The target is an N-acetyltransferase domain-containing protein from the Rhizobium/Agrobacterium group.

Target sequence: MIVSEPRAEIAAWVGGRIGVSFHPPYTTLAHVDRGRIIAGFVFNVWTAHDVEISLAADRLTLTVMRSVFGYVVHQLGCRRATARTRADNFDAQTMLARLGARLEGRQKAYFGDCDGLLYAIMKEDFPYGLDTEGPQGA

Starting minibinder: MTEEEKKFEERIKALRELMEELGLSEEKIQKGIEIARENPDLLKSDDDLEAYVDYAKYVDDPDFVALFHLFRKPFTLH

In silico complex, binder last:
Amino acid sequence: MIVSEPRAEIAAWVGGRIGVSFHPPYTTLAHVDRGRIIAGFVFNVWTAHDVEISLAADRLTLTVMRSVFGYVVHQLGCRRATARTRADNFDAQTMLARLGARLEGRQKAYFGDCDGLLYAIMKEDFPYGLDTEGPQGA
Amino acid sequence: MTEEEKKFEERIKALRELMEELGLSEEKIQKGIEIARENPDLLKSDDDLEAYVDYAKYVDDPDFVALFHLFRKPFTLH
């Protein structure tokens, strides 16, 4: 089940996994299974066209990712999303490539001990389709 | 036949039924079963079966097995 509330709890769960604190304004989604958050998503730093996504997950599914991108495109009205990962996180880089993301830049020492890799996922590049029935309350 | 082998064959049967319910072609169904038999660690549990069906439309993707493994790891982005 995908939920958008409570935002503070979802954002705290994600922030605890990443090692940051999220401050409003933001919106959230979470995949909840058997009363537990399995994946959490924080959306912030919007423009009319782009949103930044932070996430933490014990596991992902294509169904969840279709819903997340459906929310970005249909509810937020964005045509792209921005994601960032560590230059030494090869699993994340491979995952982003499979989701249709394109590398846009390298941010020297973004994480202190490691560079950040900045990716864009355009709505037309997501290879698994968009879910049109994403959560309305996010 | 061991209990483990019996459970695996039950999951193969269930996988075929679910792929038929999705309306996949016989070619895709056979490919999905072939991948599972070549990679039995993809169907060790009932949770694995549910995850496999989530990807069933994409059995023709040459990175299918790799993507399946990546989605089952803990993961973060910032």

Every structure and every effect on binding here was a computational prediction, not a measurement.

## Mutant 1: F71V+K73N

Swapping in F71V+K73N weakened predicted binding relative to the starting design. The binder's F71 had nestled among target residues including L60, L62, M65 and M95, while its K73 formed a salt bridge with target D91. The mutant could not be placed reliably, so lost bulk and lost charge both remained possible causes.

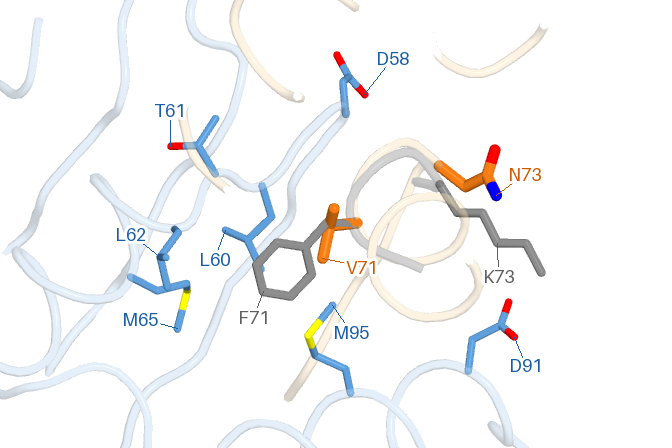
F71V+K73N, with old side chains in gray, new ones in orange and target residues, including L60, M65, D91 and M95, in blue. These views use one predicted model apiece and draw its polar contacts as dashes; the discussion ignores those that don't recur across predictions.

## Mutant 2: L77I

The binder carrying L77I roughly matched the starting design in predicted binding and was not kept. Both residues paired their backbone with target L55 and touched target L55 and L96, and isoleucine also reached A92. This hydrophobic patch seemed to accept either shape.

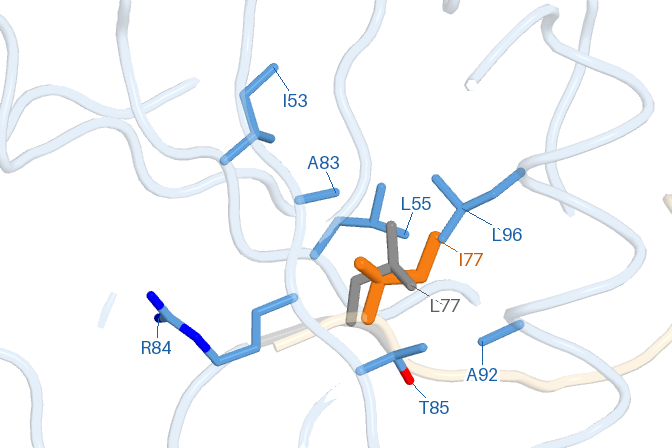
L77I beside target L55, A92 and L96.

## Mutant 3: A66E+F75I

With A66E+F75I against the starting design, the predicted advantage went to the mutant, which became the running best. In the binder's fourth helix, A66 had lacked a steady partner, whereas glutamate formed a salt bridge with target R98. On the binder's strand, I75 kept the backbone bond to target A57 and contact with L60, A92 and M95, but gave up L55. Either replacement could have helped.

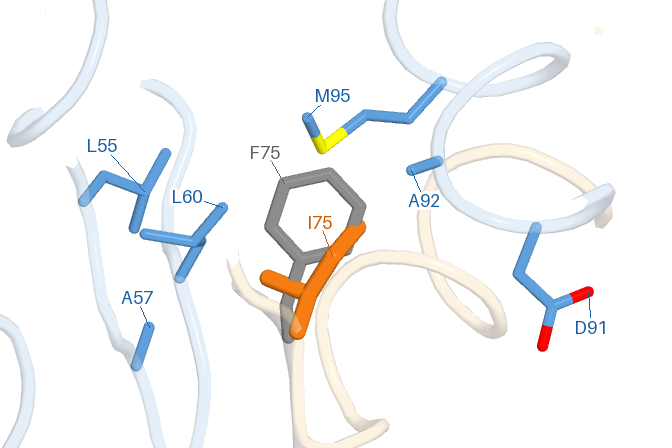
F75I among target L55, A57, L60, A92 and M95.

## Mutant 4: F71H+I75F

Introducing F71H+I75F left a weaker predicted binder than the running best. The binder's F71 and I75 had shared a hydrophobic surface around target L60 and M95. A more polar ring beside a bulkier neighbor may have fitted poorly, but no dependable bound structure emerged to confirm it.

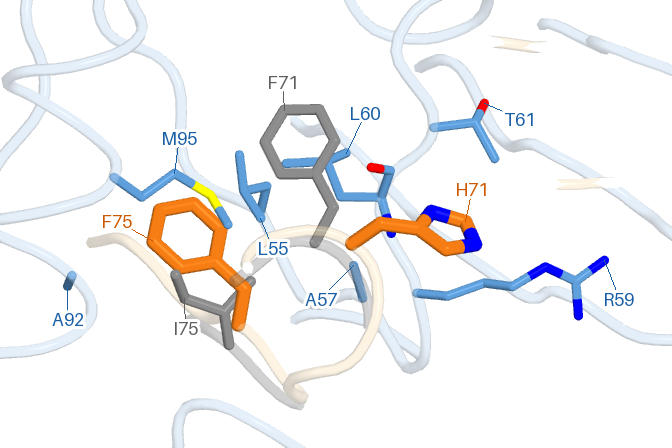
F71H+I75F near target A57, L60, T61 and M95.

## Mutant 5: I75F+L77I

The I75F+L77I mutant underperformed the running best in modelled binding. The restored phenylalanine reached target L55 but lost A92, while binder I77 lost target M95. Nearby, binder F71 slipped away from target T61 and M65, suggesting that a ring at 75 disturbed its neighbor's fit.

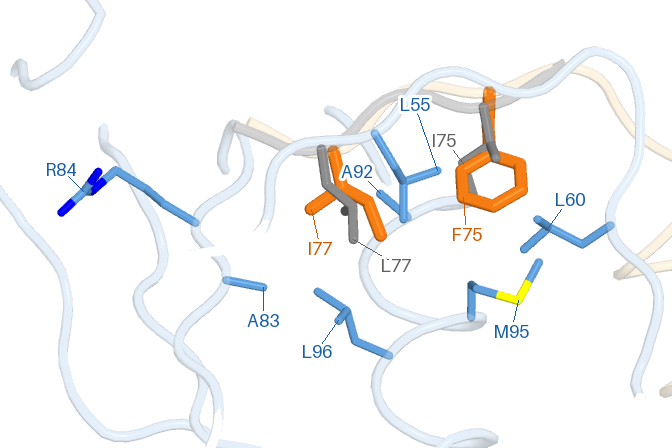
I75F+L77I with target L55, L60, A92, M95 and L96.

## Mutant 6: L70G+L77D

Comparing L70G+L77D with the running best gave the latter a large predicted advantage. Binder L70 had rested against target D91, T94 and M95, and binder L77 against target L55, M95 and L96. The mutant's placement was uncertain. Glycine removes a side chain and can loosen a helix, while aspartate is costly to bury among hydrophobic groups, so either could have hurt.

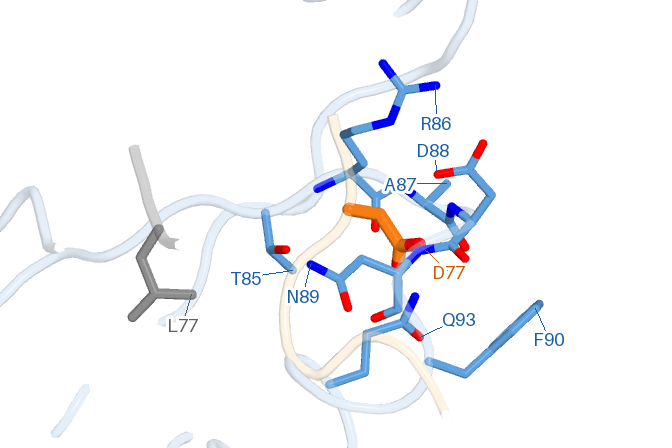
L77D, laid onto the earlier design's pose, near target T85, R86, N89 and Q93.

## Mutant 7: K73R

Swapping in K73R left predicted binding about the same, and lysine stayed. Arginine preserved the salt bridge from this binder loop to target D91, suggesting that positive charge mattered more than the group carrying it.

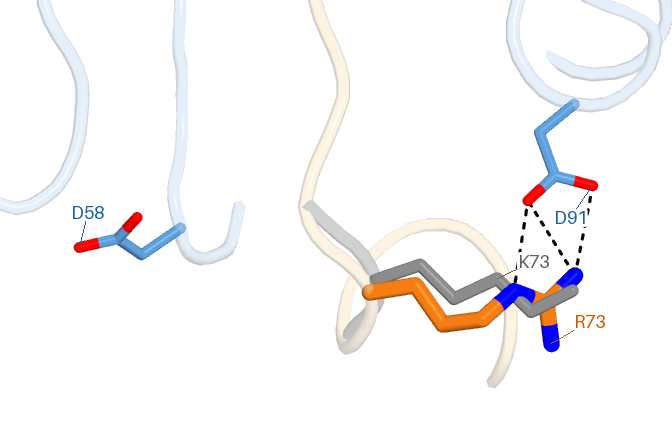
K73R beside target D58 and D91.

## Mutant 8: F71E+I75M

A binder with F71E+I75M roughly equalled the running best in computed binding and was not carried forward. Glutamate kept the backbone bond to target L60 but lost L62, M65 and M95. Methionine at 75 added target L55 and D91, and binder L67 picked up target M95. Those gains may have offset the missing ring, though neither replacement was tried alone.

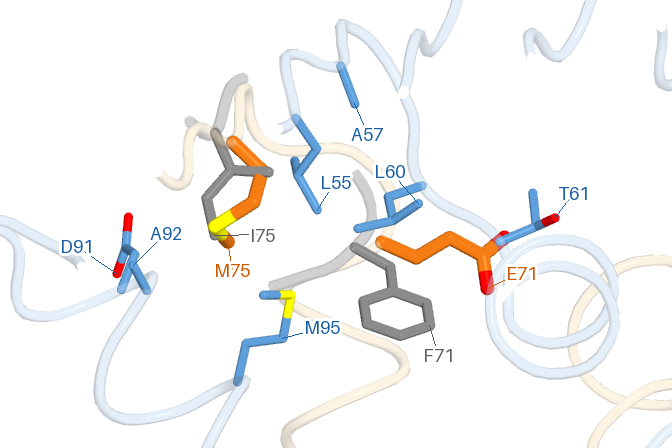
F71E+I75M among target L55, L60, T61, D91 and M95.

## Mutant 9: F71Y

Between F71Y and the running best, predicted binding favored the running best. Tyrosine held on to target L60 and M95 but lost T61, L62 and M65. Its extra hydroxyl may have kept the ring from settling as phenylalanine had in this largely hydrophobic pocket.

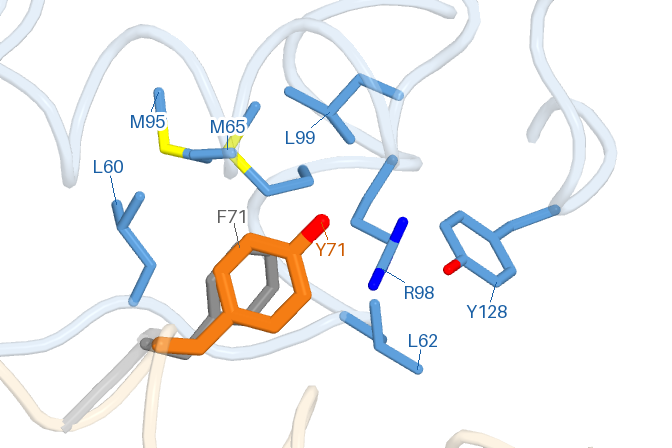
F71Y with target L60, L62, M65 and M95.

## Mutant 10: K73R+I75F

Introducing K73R+I75F lowered predicted binding. Arginine still paired with target D91, but phenylalanine again traded target A92 for L55, and binder F71 again lost target T61 and M65. Since K73R alone had made little difference, the ring at 75 was the likely cause.

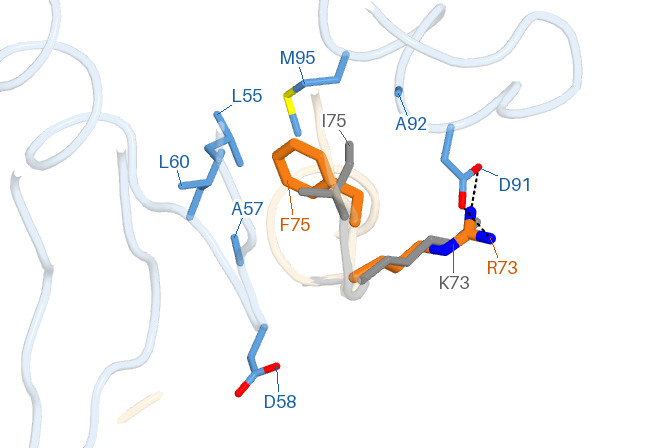
K73R+I75F near target L55, L60, D91, A92 and M95.

## Mutant 11: P74I+H78W

The P74I+H78W mutant was predicted to bind about as well as the running best, which stayed in place. Either residue at binder loop position 74 only grazed target A57 and D58. At the binder's tip, tryptophan retained histidine's contacts with target I18 and F111 and its backbone pairing with R84. It also reached target V20, without evident benefit.

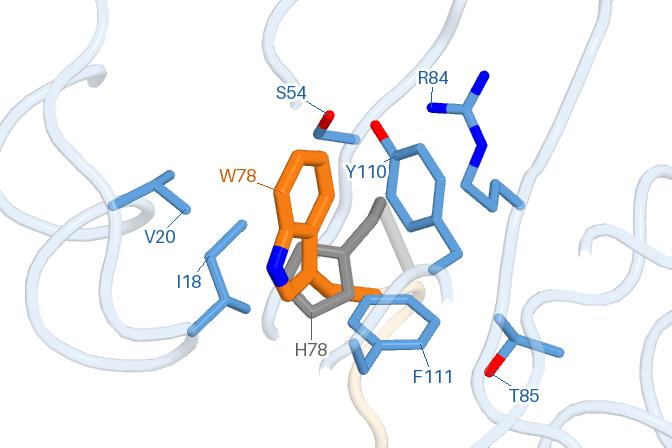
H78W among target I18, V20, R84 and F111.

## Mutant 12: Y52L

Setting Y52L against the running best gave the mutant a large predicted advantage, and it became the new running best. Neither residue at this position in the binder's third helix touched the target steadily. Elsewhere, binder S45 gained a hydrogen bond to target D33, binder D47 exchanged its salt bridge with target R34 for hydrogen bonds to M1 and H31, and binder D54 lost its bonds to target T63. Leucine may have changed how the helix sat, but the contacts did not explain so large a gain.

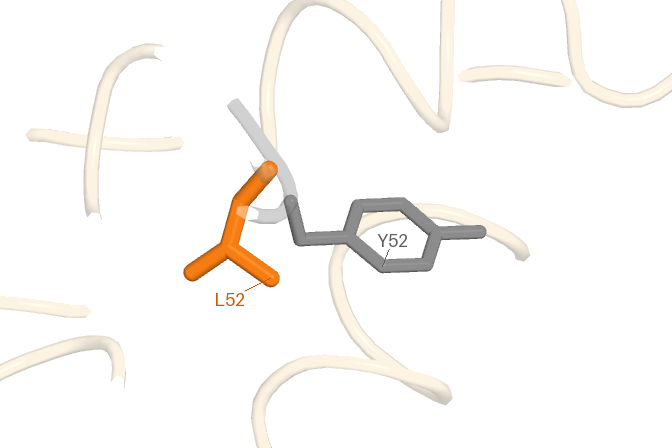
Y52L, with no target residue close enough to be drawn.

## Mutant 13: F64S+I75F

Swapping in F64S+I75F made predicted binding far weaker. In the binder's fourth helix, F64 had leaned on target L62 and Y128, whereas the small, polar serine merely brushed R98. Phenylalanine at 75 added target L55, but the new hydrogen bonds from binder S45 and D47 disappeared. Lost hydrophobic contact at 64 plausibly compounded an unfavorable ring at 75.

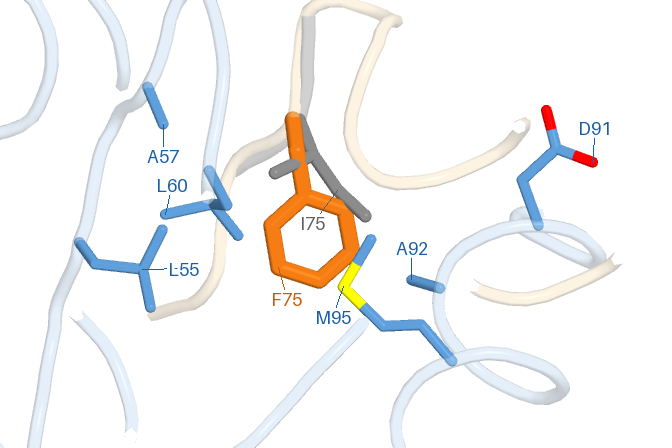
I75F beside target L55, A57, A92 and M95.

## Mutant 14: R72Y

The binder carrying R72Y fell short of the running best in modelled binding. From the end of the fourth helix, arginine had hydrogen-bonded to the backbone of target L60. Tyrosine lay against target R59 instead, apparently a poor exchange for that bond.

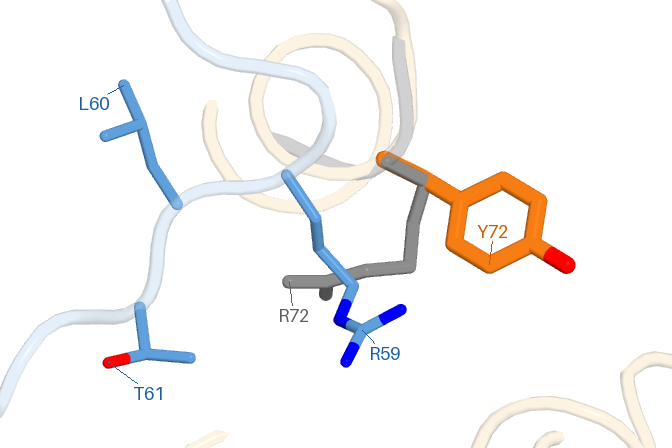
R72Y near target R59, L60 and T61.

## Mutant 15: K57F+H78N

With K57F+H78N against the running best, the predicted advantage went to the mutant, and both replacements were kept. Position 57, in the binder's third helix, had no steady target partner before or after. Asparagine at 78 gave up target V20 and F22 but hydrogen-bonded to the backbone of I18, while retaining R84 and F111. Binder D47 also switched to a salt bridge with target R59. A compact amide may have suited the tip, although an indirect effect of F57 was also possible.

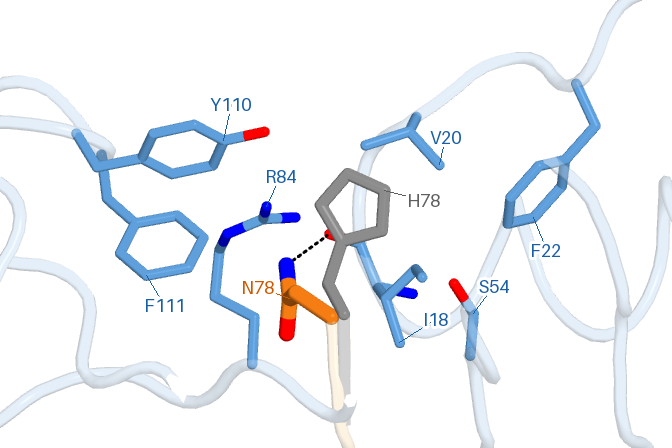
H78N among target I18, S54, R84 and F111.

## Mutant 16: R72P+L77I

Introducing R72P+L77I left a far weaker predicted binder, with no reliable bound arrangement. Binder R72 had bonded to the backbone of target L60, and binder L77 had touched target L55, M95 and L96. Proline cannot supply that bond and tends to disrupt helices, making it the likelier culprit, since L77I alone had been tolerated in the starting design.

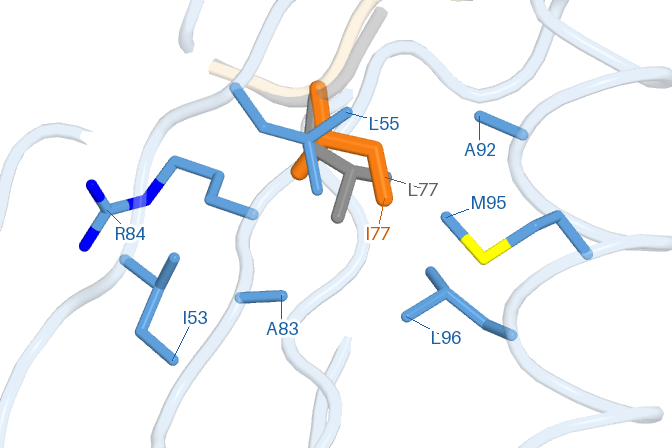
L77I with target L55, A92, M95 and L96.

## What the predictions favor

The best design combined Y52L+K57F+A66E+F75I+H78N and was predicted to bind far better than the start, with a confidently modelled interface.

Final sequence: MTEEEKKFEERIKALRELMEELGLSEEKIQKGIEIARENPDLLKSDDDLEALVDYAFYVDDPDFVELFHLFRKPITLN

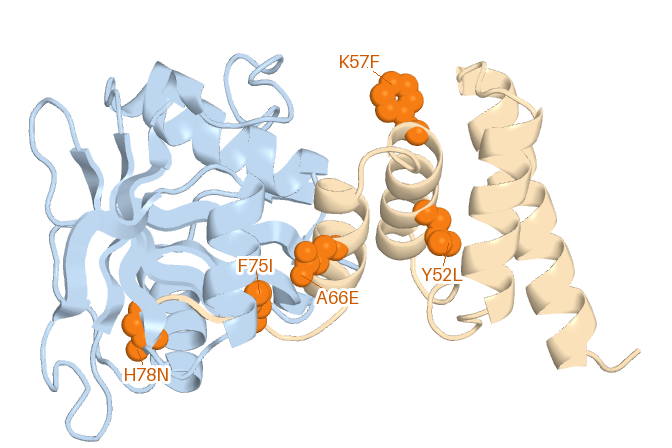
The final complex, with the target in pale blue, the binder in pale orange and side chains that differ from the start as orange spheres.

The predictions favor a binder that covers the target's hydrophobic surface with a helix and pairs a short strand with the backbone of target L55 and A57. On the helix, binder F64, L67, L70 and F71 supply nonpolar bulk against target L60, L62, M95 and Y128. On the strand, aliphatic side chains are preferred, with isoleucine at 75 and leucine at 77.

Around that core, the favored design offers acidic D63 and E66 to target R98, a positive residue at 73 to target D91, and R72 to the backbone of target L60. Binder position 78 accepts varied side chains, with asparagine faring best in company with F57. Leucine at 52 is strongly favored despite having no steady target contact.

The predictions argue against tyrosine at binder position 71 or 72 and against restoring phenylalanine at 75. Serine at 64, glycine at 70, valine or histidine at 71, proline at 72, asparagine at 73 and aspartate at 77 also look risky, though each appeared only in a pair. Losing F71 was tolerated only when glutamate there came with methionine at 75, so these two positions are best considered together.